The target is peptide deformylase from the Parcubacteria group, and the starting design is a 73-residue minibinder. All structures and binding changes here come from computational prediction, not from lab measurements.

Target sequence: MNIVKYPSPILKKKAKNIKEITKEHVQRIPEMIRTMDANEGIGLAAPQVGISERMIIVKDGEQNLAFFNPRILKKGKAQETEEEGCLSLPGLFTKLRRASQVEVVAQDAKGKPVYVTAKGLSARILQHEIDHLEGKLIINRVSPIARLKLRKQLKAIAKTGSYGHKPPATPQSSS

Starting design: MTEEEIDAIVKRVAEKLGMPEEEVRKRVEKLIKEGFNINIYELDENGKKTKLLYESEPPEYKDISRFRIRRER

In silico complex, binder last:
Amino acid sequence: MNIVKYPSPILKKKAKNIKEITKEHVQRIPEMIRTMDANEGIGLAAPQVGISERMIIVKDGEQNLAFFNPRILKKGKAQETEEEGCLSLPGLFTKLRRASQVEVVAQDAKGKPVYVTAKGLSARILQHEIDHLEGKLIINRVSPIARLKLRKQLKAIAKTGSYGHKPPATPQSSS
Amino acid sequence: MTEEEIDAIVKRVAEKLGMPEEEVRKRVEKLIKEGFNINIYELDENGKKTKLLYESEPPEYKDISRFRIRRER
Repeated sequence: MNIVKYPSPILKKKAKNIKEITKEHVQRIPEMIRTMDANEGIGLAAPQVGISERMIIVKDGEQNLAFFNPRILKKGKAQETEEEGCLSLPGLFTKLRRASQVEVVAQDAKGKPVYVTAKGLSARILQHEIDHLEGKLIINRVSPIARLKLRKQLKAIAKTGSYGHKPPATPQSSS
Repeated sequence: MTEEEIDAIVKRVAEKLGMPEEEVRKRVEKLIKEGFNINIYELDENGKKTKLLYESEPPEYKDISRFRIRRER
């Protein structure tokens, strides 16, 4: 699969809820994992591969976890500021404040409801990937001043598909 | 993991991602210390957490030494 880049319209849309998880949805799991790994990402949302549906992949060490129709139920009050990149914004990195803990409800690949708790980096990944399902990029979460500082990078990405004269093709997803 | 192994990973990832080595080192060291932290629970008919289905494994030395980008941050 190919990674969809800013400013593609699909990245700004709310992804559709998946009413029934089909064999086709399950078959996308290994395809999205390969795409994520080929781009050195630690998370991937279906809109980033041109699919406007509520499906995400989250890396967990050697494991890859797939979640369907994920929704954040609760964010802890503690927050952390860390740098994030995005596969759909090659070469662009910005500091973002995120909750250090989240609780998420979702469905697994069999359509069974699950409850997910995550901390630290994992919480950041989940918030990042779920943002993609809401049509939000990391640039939609920065201050107006920080956004202004990113204008040159965004113009380069829109024009040539990346920022820098040799940016890595590497994903900086949710970190 | 030895400091030499960490240095090699940091240099390789920094070059590949186009990032300063100091920033990459901070992320690698944070990942080594904190690891991934996800738990997945079964939900009952009333929407309450019940059985633990999955828990993240602590980072192991071998996983970090084969650093190929799986820990981005």

Binder residues N37, N39 and Y41 pair backbone to backbone with a target strand at K119, T117 and Y115. Between them, I38 rests against target D60, L65 and S122, and I40 against target F67, V114 and V116. Binder Y54 and S56 both hydrogen-bond to target D60.

## Trial 1: L17K, Y54W

Binder L17 grazes target F93, while Y54 lies against target D60, Q63 and L65. Predicted binding is about the same, so the starting sequence remains the working design. K17 has no lasting contact, and W54 keeps the tyrosine's partners and hydrogen bond, suggesting that either ring can serve.

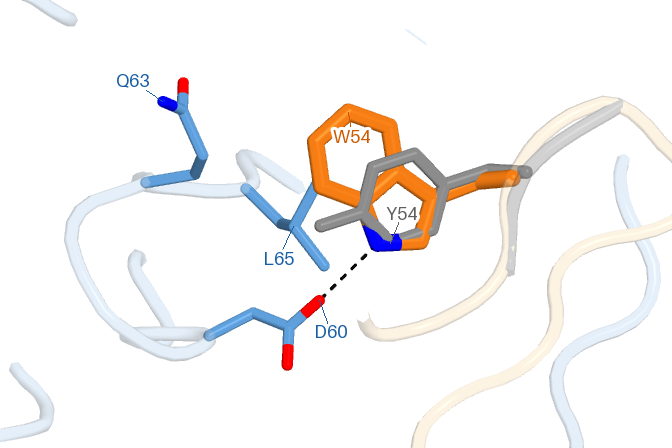
Y54W, with the old side chain gray, the new one orange, and target D60, Q63 and L65 blue. These views use one predicted model apiece and draw its polar contacts as dashes; only those that persist from model to model count as bonds in the text.

## Trial 2: E34Q, L43V, E72R

Binder E34 has no regular partner, L43 covers target P113, V114 and Y115, and E72 touches target I42. Together the changes are expected to enhance affinity, and all are kept. The binder shifts: Q34 brushes target L121, V43 retains P113 and Y115, and R72 is free. Binder I40 also reaches target L65, but no single change can be credited.

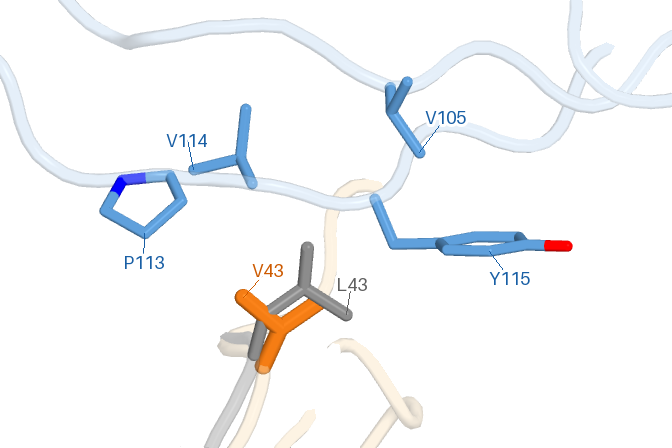
L43V beside target V105, P113, V114 and Y115.

## Trial 3: V43L, Y54D

Binder V43 sits on target P113 and Y115, and Y54, in the second strand, on target D60 and L65. This pair is predicted to weaken binding greatly and is dropped. No reliable bound arrangement emerges. Since leucine was tolerated earlier, the likely cause is Y54D, which removes a ring and puts negative charge beside target D60.

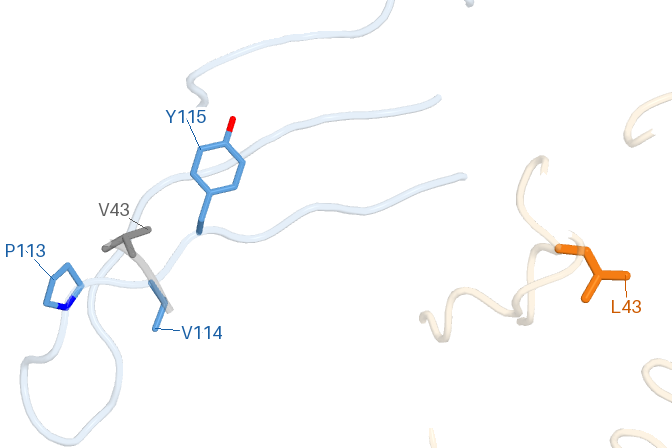
V43L, laid onto the earlier pose, near target P113, V114 and Y115.

## Trial 4: S65E, R73F

Neither S65, in the binder's third helix, nor the terminal R73 makes a stable contact. Predicted affinity rises, and both changes enter the working design. In a shifted pose, F73 nestles among target I42, E84, L121, R124, I125 and H128, and its backbone hydrogen-bonds to target Q48, G85 and L87. E65 stays free, so burial of the hydrophobic ring probably explains the gain.

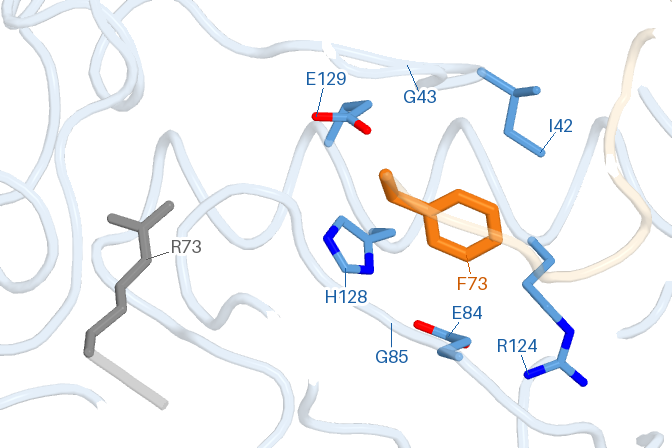
R73F, with the old binder laid onto the new pose, near target I42, E84, R124 and H128.

## Trial 5: F36P, N39Q, F67E

Binder F36 leans on target D60, G61 and L121, binder N39 pairs with target T117, and binder F67 touches target K59 and G61. The combination is predicted to strengthen binding and is carried forward. Both rings' contacts vanish, and P36 only skims target K119. Q39 adds a side-chain hydrogen bond to T117, while binder Q34 and R66 gain bonds to K119 and G61. These may outweigh the lost packing.

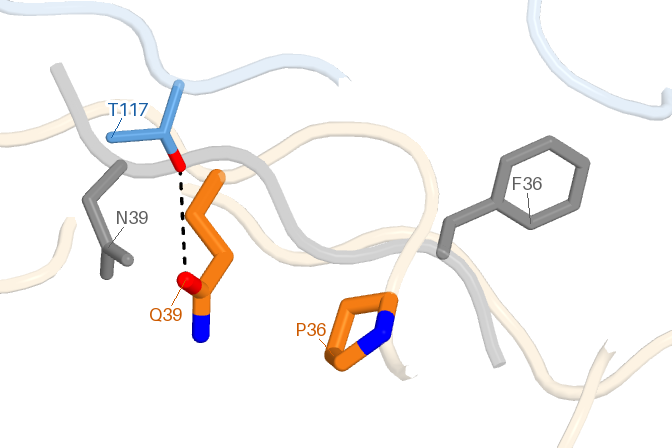
F36P and N39Q with target T117, the old binder laid onto the new pose.

## Trial 6: I40V, R71E, R72K

Binder I40 contacts target L65, F67, V114 and V116. In the tail, R71 touches target I42 and L121 and salt-bridges to E82, while R72 lies on target L87 and F93. These changes are expected to reduce affinity and are discarded. V40 no longer reaches L65, and E71 loses E82 and L121. A new salt bridge from K72 to target E40 apparently cannot compensate.

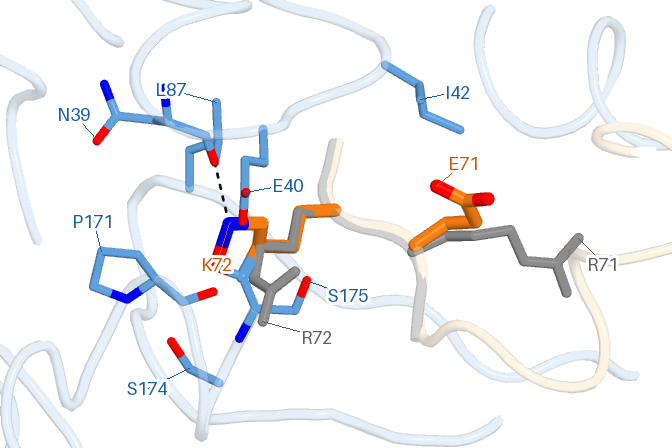
R72K and R71E near target N39, E40, I42 and L87.

## Trial 7: Q34D, V43I

Binder Q34, in the second helix, touches and hydrogen-bonds to target K119, and V43 meets target P113 and Y115. Modelled binding weakens, so neither change stays. I43 adds target V114, but D34 keeps only the hydrogen bond, and binder R66 loses its bond to target G61. Those losses may be responsible.

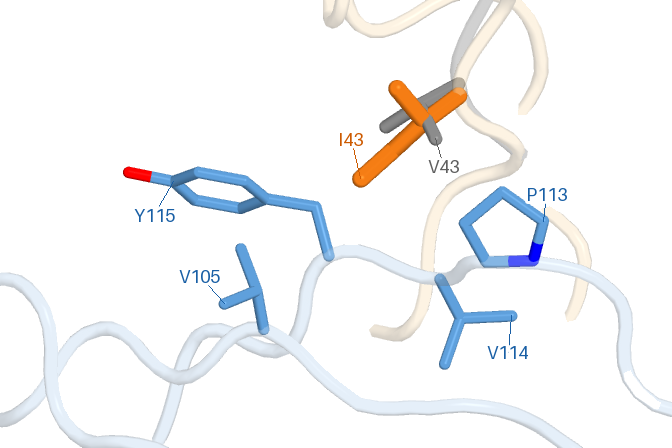
V43I beside target V105, P113, V114 and Y115.

## Trial 8: S56T, F73V

Binder S56 bonds to target D60, and F73 fills the pocket around target I42 and H128. The pair is expected to reduce affinity and is set aside. T56 preserves its bond, whereas V73 loses target E84, L121 and R124, along with the bonds to Q48 and L87. Valine is probably too small for this pocket.

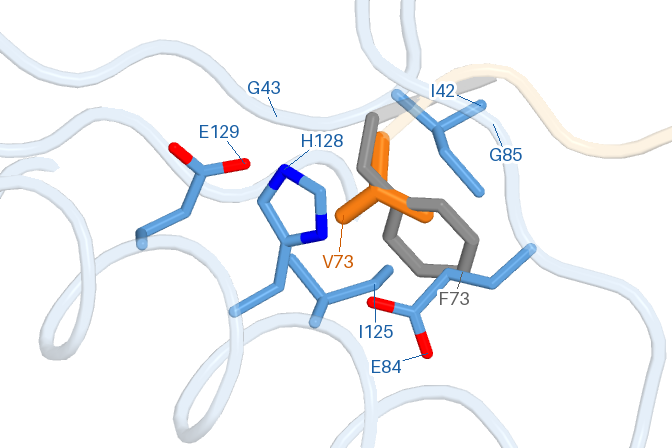
F73V among target I42, E84, I125 and H128.

## Trial 9: V43M, R70E, F73R

Binder V43 touches target P113 and Y115, R70 salt-bridges to target E83 and meets F93, and F73 occupies its pocket. The prediction is weaker binding, leaving the working design unchanged. M43 gains target V105 and V114, but the binder shifts, E70 trades its partners for target P171, and R73 disengages. The pocket seems to prefer an uncharged ring, though the lost salt bridge may also matter.

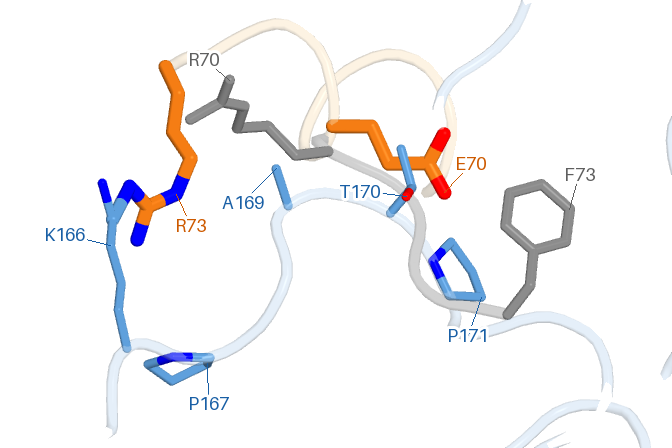
F73R and R70E near target K166, P167 and P171, the old binder laid onto the new pose.

## Trial 10: Y54H, S56H

Both original residues hydrogen-bond to target D60, and Y54 also presses against target D60, Q63 and L65. The histidines are predicted to weaken binding and are not kept. Both still bond to D60, but H54 retains only the L65 packing, perhaps because its ring is smaller than that of tyrosine or tryptophan.

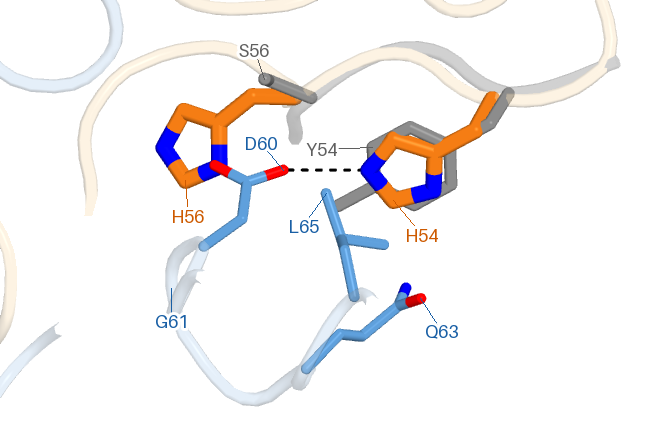
Y54H and S56H beside target D60, G61, Q63 and L65.

## Trial 11: N37S, K49P

In the binder's loops, N37 pairs with the backbone of target K119, and K49 rests on target Y115. Expected affinity improves, and both changes are adopted. S37 adds hydrogen bonds to target D60 and S122, while P49 stays on Y115, now joined by binder Y41. The small hydroxyl may suit this polar spot, and proline may steady its loop.

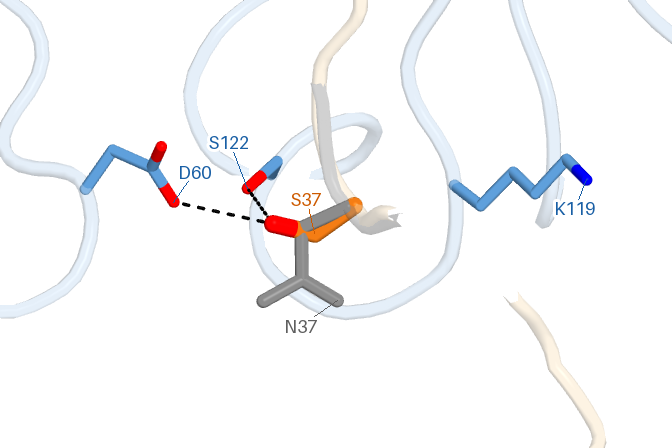
N37S with target D60, K119 and S122.

## Trial 12: R66E, R72W

Binder R66 touches target K59 despite their like charges and bonds to the backbone of target G61. R72 lies across target L87 and F93. The changes are predicted to weaken binding, so both arginines stay. W72 spreads over more of the target loop, but E66 merely grazes target L121. Arginine's reach at position 66 may matter more than the charge mismatch.

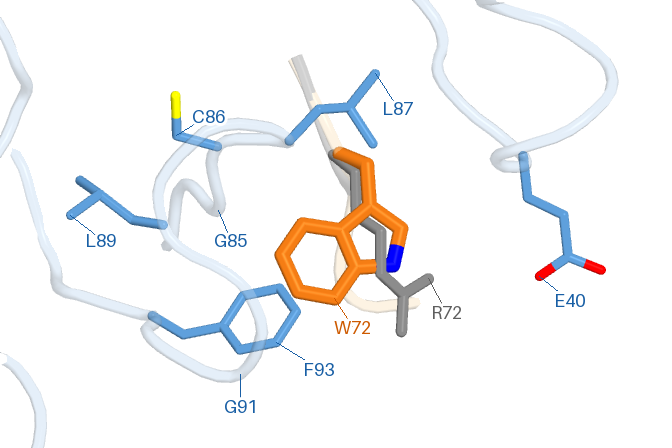
R72W near target G85, C86, L87, G91 and F93.

## Trial 13: R27I, Y61E

In the binder's helices, R27 now has no consistent partner, and Y61 just brushes target E62. This pair is expected to enhance affinity and joins the working design. Neither new residue holds a contact, so any effect appears indirect: binder R66 reaches target I42, and F73 regains a bond to target Q48 that lapsed in trial 11.

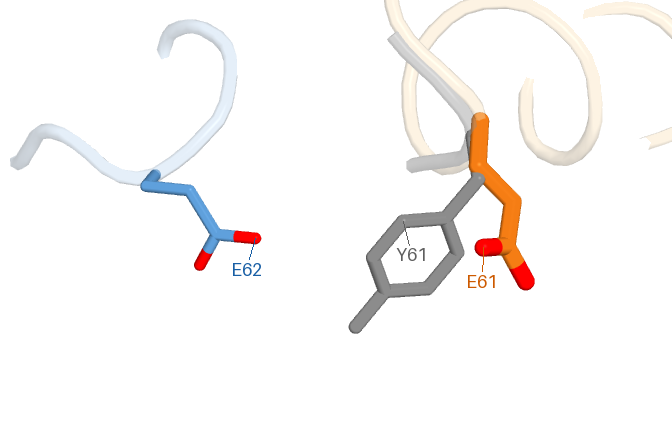
Y61E near target E62.

## Trial 14: I64V, I69N

Binder I64, in the third helix, has no lasting contact, and I69 skims target Q172. Stronger binding is predicted, and both changes are retained. Neither new side chain engages the target, so the contacts do not explain the gain.

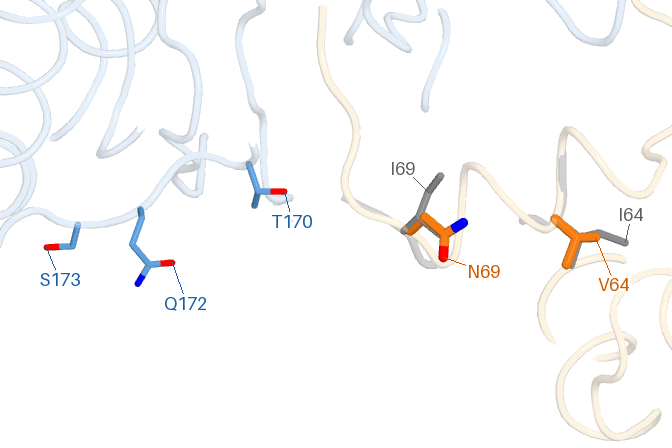
I69N and I64V with target T170, Q172 and S173.

## Trial 15: S56D, R72H

Binder S56 hydrogen-bonds to target D60, and R72 rests on target L87 and F93. Predicted affinity falls sharply, and the pair is rejected. H72 keeps those contacts, but D56 replaces a hydrogen bond with negative charge next to D60. Repulsion is the likely cause, although binder F73 also loses its bonds to target Q48 and L87.

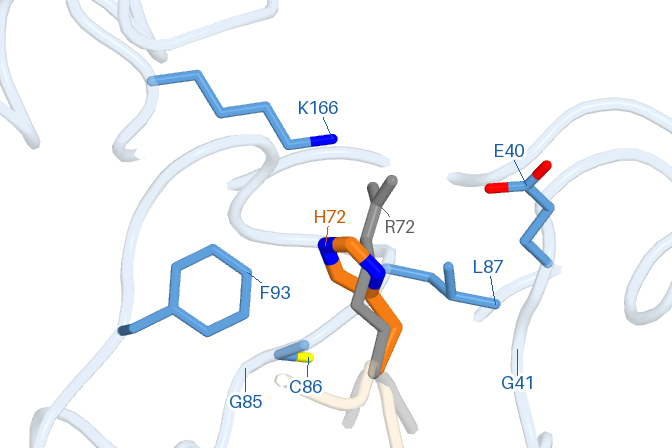
R72H near target G85, L87 and F93.

## The resulting design

The best design comes from trial 14 and is predicted to bind far more strongly than the starting one. It carries R27I, E34Q, F36P, N37S, N39Q, L43V, K49P, Y61E, I64V, S65E, F67E, I69N, E72R and R73F.

Final sequence: MTEEEIDAIVKRVAEKLGMPEEEVRKIVEKLIKQGPSIQIYEVDENGKPTKLLYESEPPEEKDVERERNRRRF

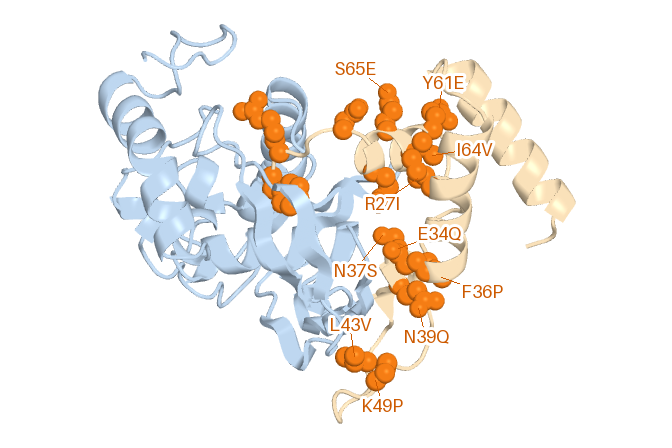
The final complex, with the target pale blue, the binder pale orange and the changed side chains as orange spheres.

## What the target wants

The predictions favor a binder strand paired with target Y115 to K119, with hydrophobic I38 and I40, hydrogen-bonding Q34, S37 and Q39, and a compact V43 nearby. Around target D60, they favor a large aromatic hydrogen-bond donor at binder position 54 and a small neutral hydroxyl at 56. In the tail, they favor F73 in the pocket by target I42 and H128, preceded by arginines at 66 and 70 to 72.

Because changes came in groups, these preferences are inferences. The clearest thing to avoid is an acidic residue at 54 or 56, present in both of the largest predicted losses. Designs with a small or charged residue at 73, or glutamate at 66, 70 or 71, also fare worse in the predictions.